# Tuning a minibinder against a peptidase A2 domain-containing protein

The target is a peptidase A2 domain-containing protein from the spider Trichonephila inaurata madagascariensis, possibly just one domain of it.

Target sequence: MAFLLSKKKKDLIELAEELGLIVEAGFTKPKLKDLIVKSPNYVEEDVKVMFDSIVKDRISTEEKAEKLRREEREYKLEKLRKQAEKNTNTMNNSENVQTPKLIHETFHV

Starting binder, 69 residues: SIEREAERLYREAKRLEGKSERLRRLFRMLIRFYQIYLEEGPKAEKGFRRIMRSIEETIAELEAEEANN

A model of the two together, with the target as the first chain:
């Protein structure tokens, strides 16, 4: 079907695997589409519902990863800003006072 | 077992199926994807479990809406 031609290859791979089909390395998007449409249990509206769910999950995961990367950048920049401020304002750089950390962080279960 | 999980979802969702066309459709898909699982083997388990998760999410959304009303 036409909706399978415009989709990302990894979404098509996931869909095929969830339908119980065997996917081999090197399959192209046209081959994956052909495999899915020729599946003996293919019902277009059911497959579309499942595919929409796969795409939604991927987008949600990518948004969470992007948010985490943005937070890492902000943390790194703030750390650099503090280093620059320290170099400008403090003559004595022997100050290595560490804030006590909460030692009780996540333990193995 | 996956069969017991599906049966539990069936009973829980039955009370709500009149309230959501999406839940009715997912219910019919649950039966169909279980048949795919039986025919294609363990590789089709992911698809069957995806439908079960969609049912759980739809139930949670319906219950949250009732709690907010």
């Amino acid at each position: 079907m036409a909706f399978l031609l415009s989709k990302k290859k990894k979404d098509l791979i996931e869909l095929a695997e969830e339908l119980g089909l065997i996917v081999e390395a090197g399959f192209t998007k046209p081959k994956l589409k052909d495999l899915i449409v020729k599946s003996p249990n293919y019902v277009e509206e059911d497959v579309k519902v499942m595919f929409d769910s796969i795409v939604k999950d991927r987008i949600s995961t990518e948004e969470k990863a992007e948010k985490l990367r943005r937070e890492e950048r902000e943390y790194k920049l703030e750390k650099l800003r503090k280093q620059a401020e320290k170099n400008t304002n403090t003559m004595n750089n022997s100050e290595n006072v560490q804030t006590p950390k909460l030692i009780h962080e996540t333990f193995h279960v | 077992s996956i069969e017991r999980e599906a049966e539990r979802l069936y009973r829980e969702a039955k009370r709500l199926e009149g309230k959501s066309e999406r839940l009715r459709r997912l219910f019919r898909m649950l039966i169909r994807f279980y048949q795919i699982y039986l025919e294609e083997g363990p590789k089709a388990e992911k698809g069957f479990r995806r439908i079960m998760r969609s049912i759980e999410e739809t139930i949670a959304e319906l219950e949250a809406e009732e709690a907010n009303n």

The target's site combines acidic residues (E14, E17, E18, E45, D46, D57), hydrophobic ones (L19, V49, M50, I54) and S53, all in helices, with loop residues G20, I22, N41 and V43. The binder faces it with helices 2 and 3.

All structures and binding effects here come from computer models, not measurements. Each variant is built on the running best and compared with it. Residues belong to the binder unless marked as the target's.

## 1. Position 25

Q: R25, in helix 2, rests against target V49. What does R25→Q do?

A: It is predicted to boost binding and becomes the running best. Q25 only grazes target E45, D46 and V49, so contacts do not explain the gain.

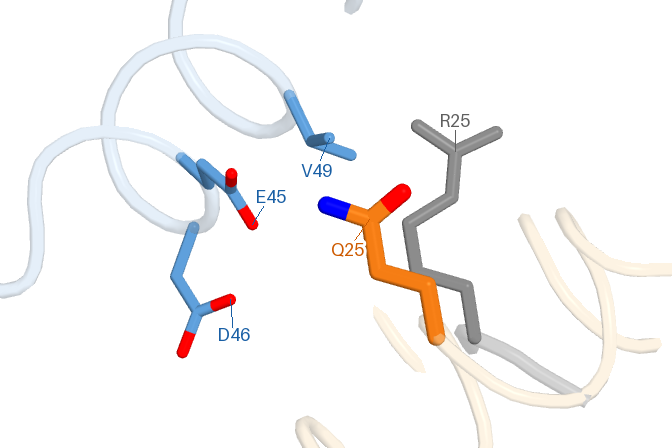
R25→Q beside target E45, D46 and V49, with the old side chain gray, the new one orange and target residues blue. Only one of the repeated predictions is pictured each time, with dashes for its possible hydrogen bonds; a bond that most other predictions lack is treated as absent in the text.

## 2. Positions 46 and 47

Q: In helix 3, K46 forms a salt bridge with target E14 and leans on E18, while G47 grazes target E18 and M50. How does K46→Y/G47→A fare?

A: The calculation strongly disfavors it, and no reliable pose emerges. Losing a positive charge beside the glutamates may contribute, although the replacements are not separated here.

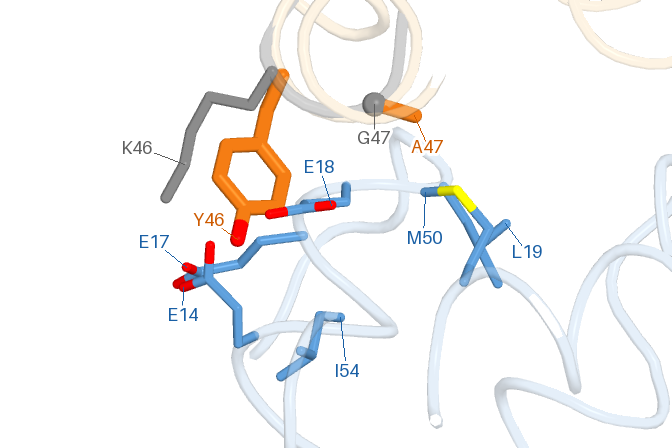
K46→Y/G47→A overlaid on the earlier pose, near target E14, E17, E18 and M50.

## 3. Positions 39 and 63

Q: Neither E39 (helix 2) nor E63 (helix 3) makes lasting contact with the target. What comes of E39→R/E63→K?

A: The pair is predicted to be beneficial and joins the running best. R39 hydrogen-bonds to target N41, K63 remains out of contact, and R32 leaves target V43. The new bond may help, as may swapping negative charges for positive ones near an acidic site.

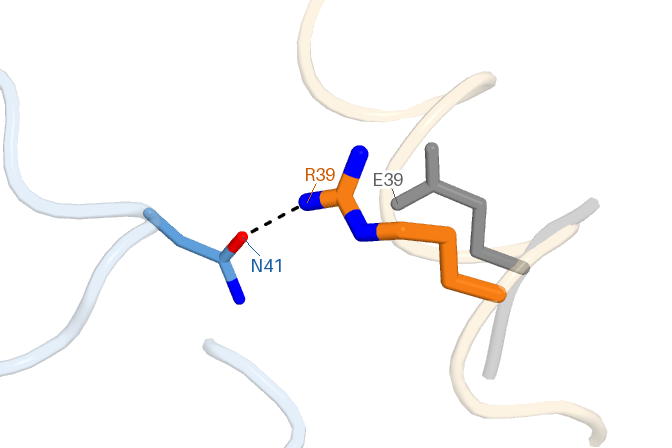
E39→R beside target N41.

## 4. Positions 33 and 53

Q: F33 (helix 2) packs against target L19, D46 and M50, and R53 (helix 3) pairs with target D57. What about F33→Q/R53→Y?

A: This is a poorer predicted binder. Q33 hydrogen-bonds to the backbone of target E18, Y53 loses contact, and M29 and R50 slip off target M50. New polar links elsewhere apparently cannot repay the lost hydrophobic packing and D57 salt bridge.

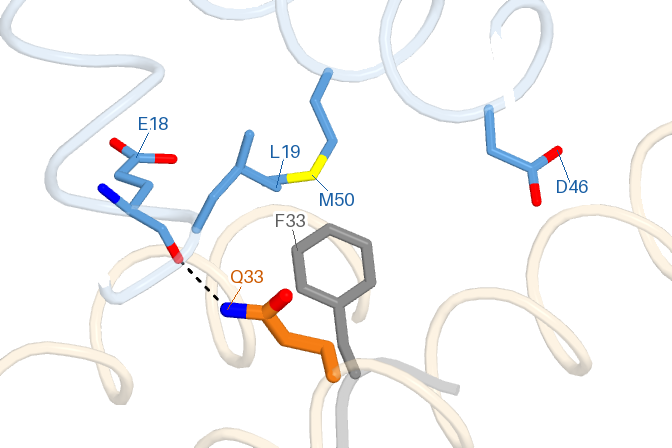
F33→Q among target E18, L19, D46 and M50.

## 5. Position 28

Q: R28, in helix 2, just brushes target E45. Does R28→H matter?

A: It is predicted to be neutral and is not kept. H28 has no persistent contact, suggesting that this position contributes little.

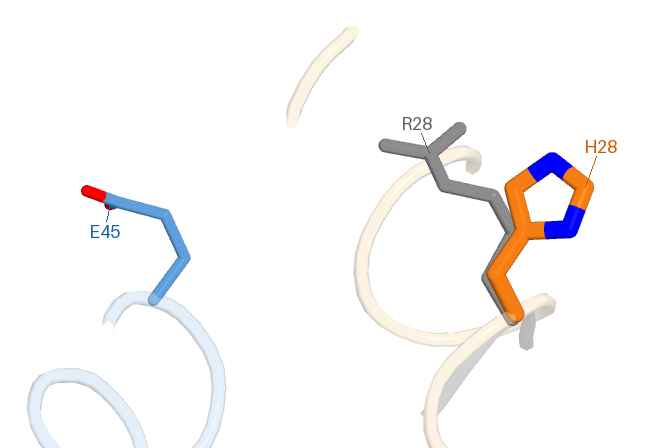
R28→H near target E45.

## 6. Positions 40 and 44

Q: E40 (helix 2) lies against target G20, and A44 (helix 3) grazes target E18 and G20. What does E40→Y/A44→Q do?

A: It is predicted to diminish binding. Q44 hydrogen-bonds to the backbone of target L19, but Y40 finds no partner, R39 releases target N41 and K43 leaves target G20. The larger side chains may disturb the fit against the loops.

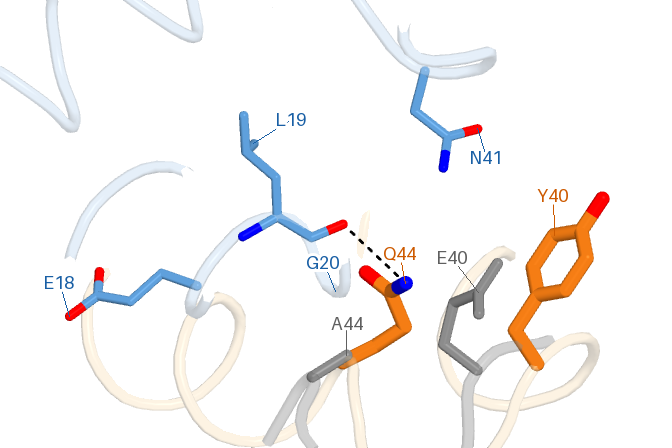
E40→Y/A44→Q near target E18, L19, G20 and N41.

## 7. Positions 36 and 40

Q: In helix 2, I36 touches target N41 and E40 touches target G20. How does I36→L/E40→S compare?

A: Predicted binding is about the same, so the running best stands. L36 packs against target L19 instead, and S40 makes no lasting contact. Leucine probably offers comparable hydrophobic bulk, and the E40 contact seems dispensable.

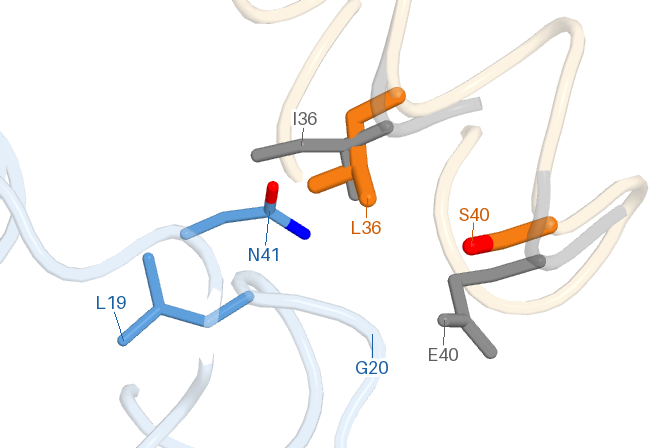
I36→L/E40→S near target L19, G20 and N41.

## 8. Positions 25 and 40

Q: In the running best, Q25 is modelled touching and hydrogen-bonding to target E45, with E40 against target G20. What follows from Q25→R/E40→M?

A: The result is a much poorer predicted binder. Yet R25 forms salt bridges with target E45 and D46, and M40 still touches target G20. Contacts do not account for the drop, though it agrees with the earlier preference for glutamine at 25.

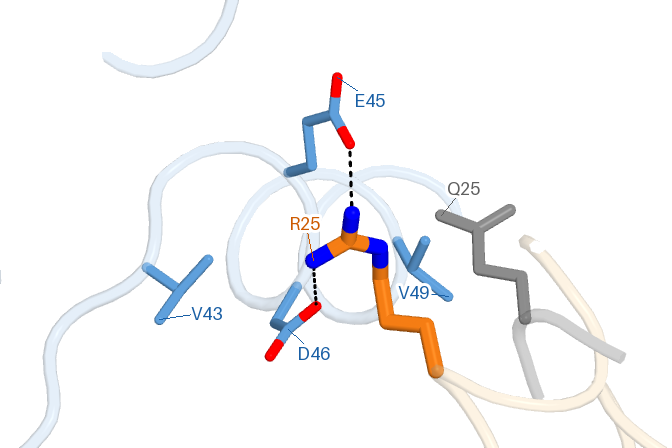
Q25→R beside target V43, E45, D46 and V49.

## 9. Positions 26 and 50

Q: L26 (helix 2) grazes target V49. R50 (helix 3) forms salt bridges with target E18 and D57, hydrogen-bonds to target S53 and packs against target M50 and I54. What does L26→M/R50→K do?

A: It is predicted to be strongly deleterious. The binder adopts a different pose, with M26 on target N41 and K50 paired with target E45 and D46. Lysine cannot reproduce arginine's broad hydrogen bonding, which may loosen the original fit, but M26 could also be responsible.

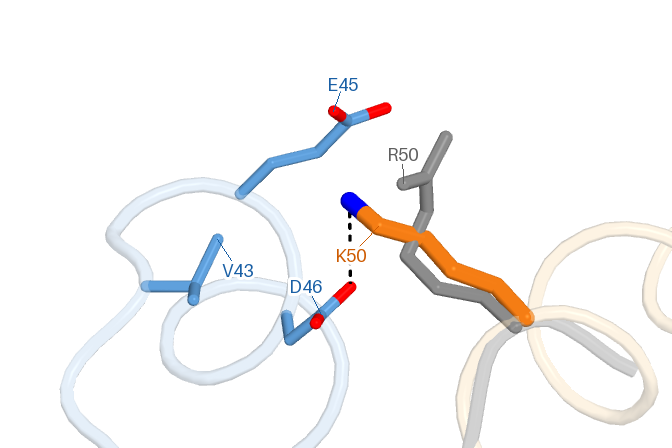
R50→K near target V43, E45 and D46, with the earlier binder overlaid on the variant's pose.

## 10. Positions 54 and 55

Q: In helix 3, S54 skims target S53, while I55 has no regular contact. What is the effect of S54→L/I55→V?

A: The calculation favors the pair, which enters the running best. L54 now packs against target S53, and V55 stays out of contact. Leucine may cover more surface and suit the helix better than serine, though its share of the gain is untested.

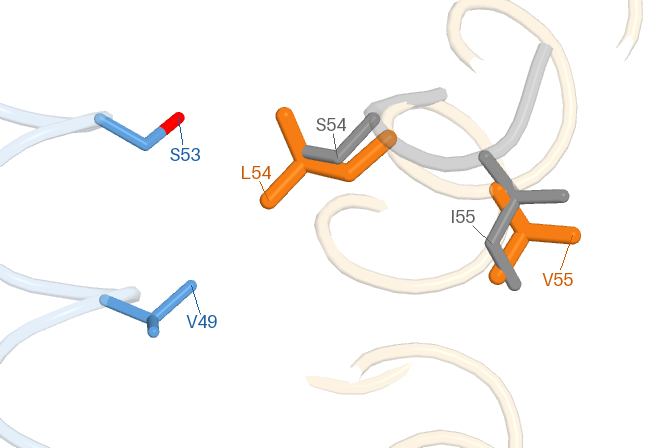
S54→L/I55→V near target V49 and S53.

## 11. Positions 36 and 50

Q: I36 sits against target N41, and R50 links target E18, S53 and D57. How does I36→S/R50→N fare?

A: Predicted binding is sharply diminished, with no dependable pose. Serine gives up hydrophobic bulk, and asparagine is short and uncharged, so either could be the cause.

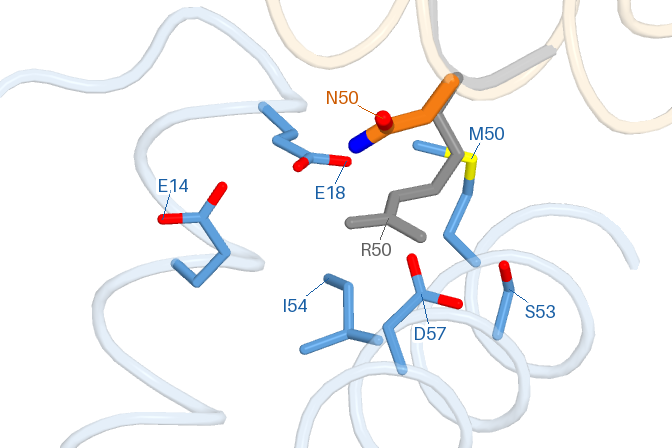
R50→N overlaid on the earlier pose, near target E18, M50, S53, I54 and D57.

## 12. Positions 29 and 33

Q: In helix 2, M29 covers target D46, V49 and M50, and F33 covers target L19, D46 and M50. What about M29→L/F33→Y?

A: The calculation shows no real preference, and the pair is not kept. L29 retains target D46 and V49, Y33 retains target L19 and M50, and hydrogen bonds appear elsewhere. Similar bulk probably preserves enough of the hydrophobic patch.

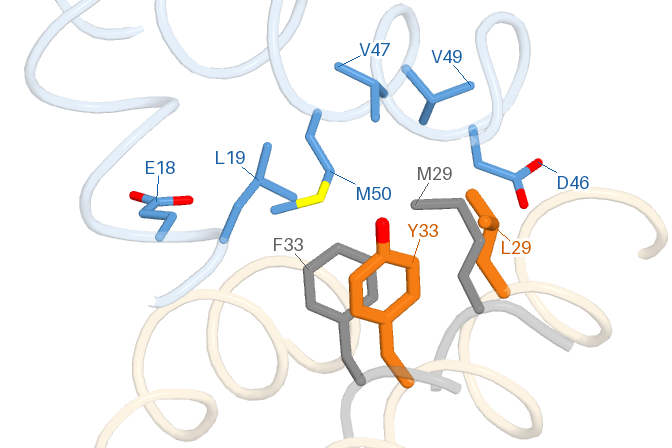
M29→L/F33→Y against target L19, D46, V49 and M50.

## 13. Positions 25 and 32

Q: Q25 now only brushes target E45 and V49, while R32, also in helix 2, forms a salt bridge with target D46. What does Q25→Y/R32→K do?

A: It is heavily disfavored by the calculation, which cannot place the binder confidently. Lysine keeps the charge but may lack the right geometry, or tyrosine may be too bulky at 25.

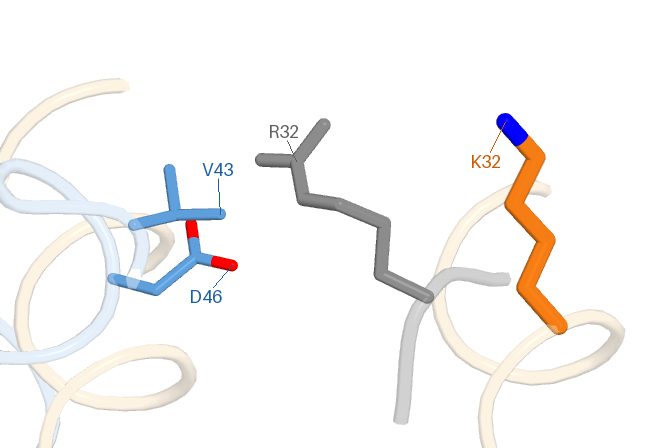
R32→K overlaid on the earlier pose, near target V43 and D46.

## 14. Positions 39 and 40

Q: R39 hydrogen-bonds to target N41, and E40 lightly touches target G20 and N41. How does R39→K/E40→R compare?

A: It is predicted to be neutral, leaving the running best unchanged. K39 loses contact and K43 leaves target G20, but R40 packs there and hydrogen-bonds to its backbone. One loop contact may substitute for another.

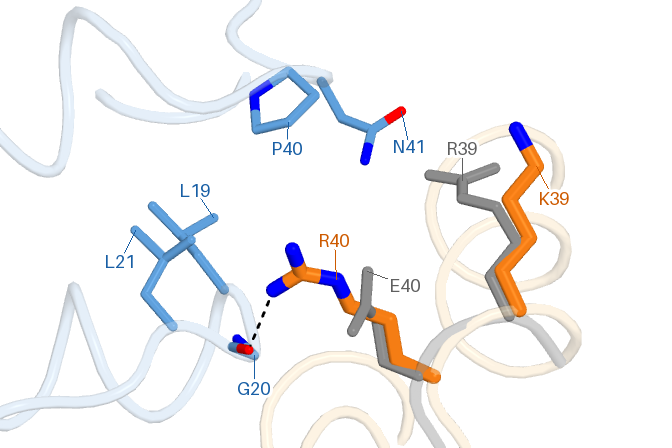
R39→K/E40→R near target L19, G20 and N41.

## 15. Position 43

Q: K43, in helix 3, lies against target G20. What happens with K43→I?

A: Predicted binding hardly moves, and the replacement is set aside. I43 touches the same target glycine, so this contact seems not to need a charge.

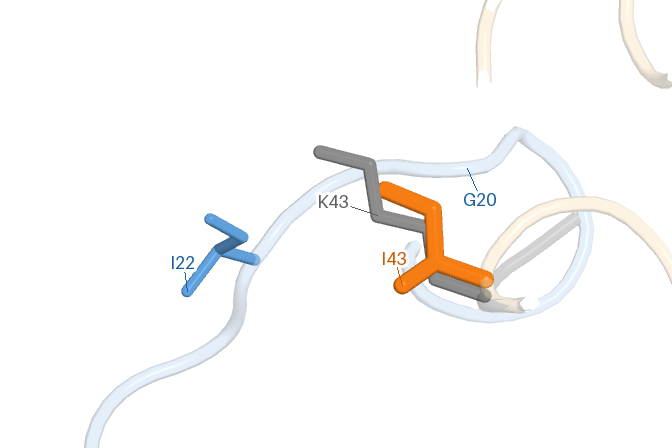
K43→I beside target G20 and I22.

## 16. Positions 47 and 50

Q: G47 grazes target E18 and M50, and R50 spans target E18, M50, S53, I54 and D57. What comes of G47→A/R50→K?

A: It is an equally good predicted binder, and is not adopted. K50 keeps target E18, M50 and S53 but loses I54 and D57. A47 makes a backbone hydrogen bond with target E18 and, along with F33 and I36, packs against target Y42, perhaps compensating. Neither replacement is therefore always harmful, which shifts suspicion toward K46→Y in variant 2 and L26→M in variant 9.

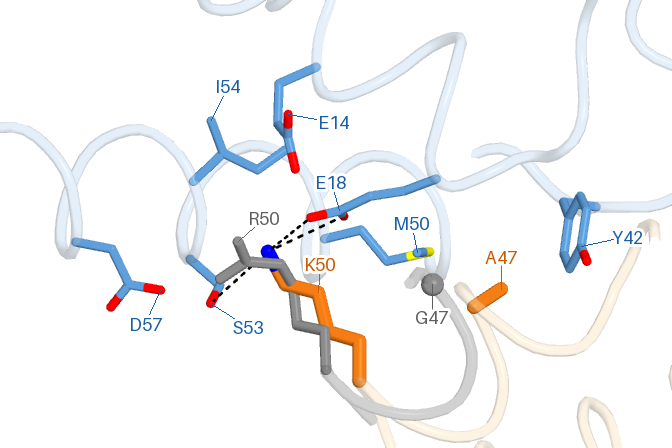
G47→A/R50→K near target E18, Y42, M50, S53 and D57.

## 17. Positions 29 and 46

Q: M29 packs against target D46, V49 and M50, and K46 forms salt bridges with target E14 and E17. What does M29→V/K46→S do?

A: The pair is predicted to be deleterious and is dropped. V29 reaches only target D46, and S46 merely skims target E18. Although R50 picks up target E14, the shorter side chains probably sacrifice too much packing and charge pairing.

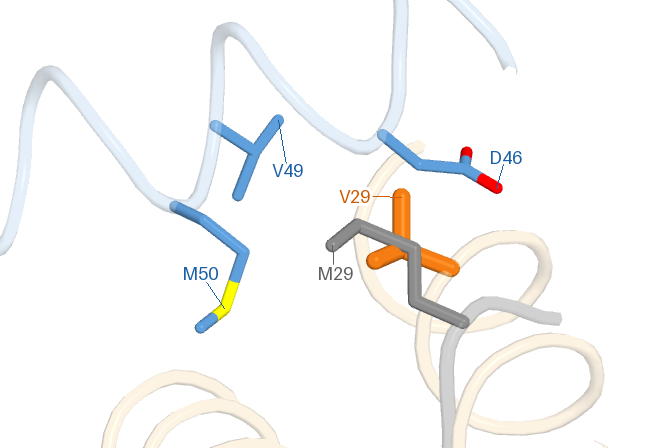
M29→V near target D46, V49 and M50.

## What this target wants

The overall best is variant 10, carrying R25→Q/E39→R/S54→L/I55→V/E63→K. It is a far better predicted binder than the start, with a confidently modelled interface.

Final sequence: SIEREAERLYREAKRLEGKSERLRQLFRMLIRFYQIYLREGPKAEKGFRRIMRLVEETIAELKAEEANN

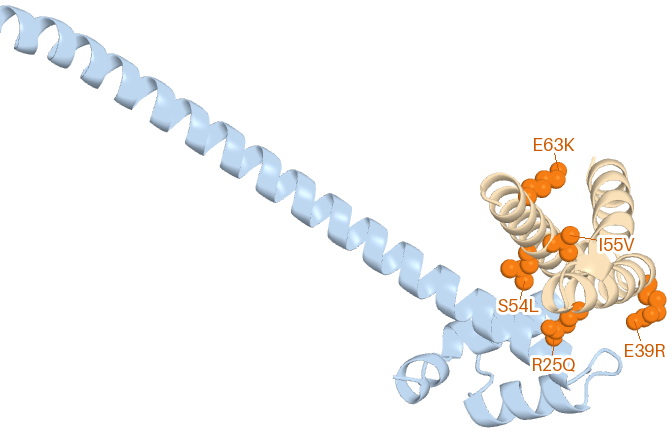
The final complex, target pale blue and binder pale orange, with side chains that differ from the start as orange spheres.

The predictions favor a hydrophobic center flanked by positive charges, though paired replacements leave most individual roles inferred. M29, F33 and I51 cover target M50 and its neighbors, with I36 alongside. Leucine at 29 or 36 and tyrosine at 33 appear tolerated.

Around this center, R32 meets target D46, K46 meets target E14 and E17, R50 meets target E18 and D57, and R53 meets target D57. Lysine can serve at 50, at least alongside A47. At the edges, the calculation favors glutamine at 25 and the pairs that bring R39 to target N41 and L54 to target S53. Positions 28 and 43 look permissive.

The predictions argue against shrinking the hydrophobic center or making it polar, removing the charges at 46, 50 or 53, and placing arginine or tyrosine at 25. Even on this acidic target, an added salt bridge does not guarantee better predicted binding.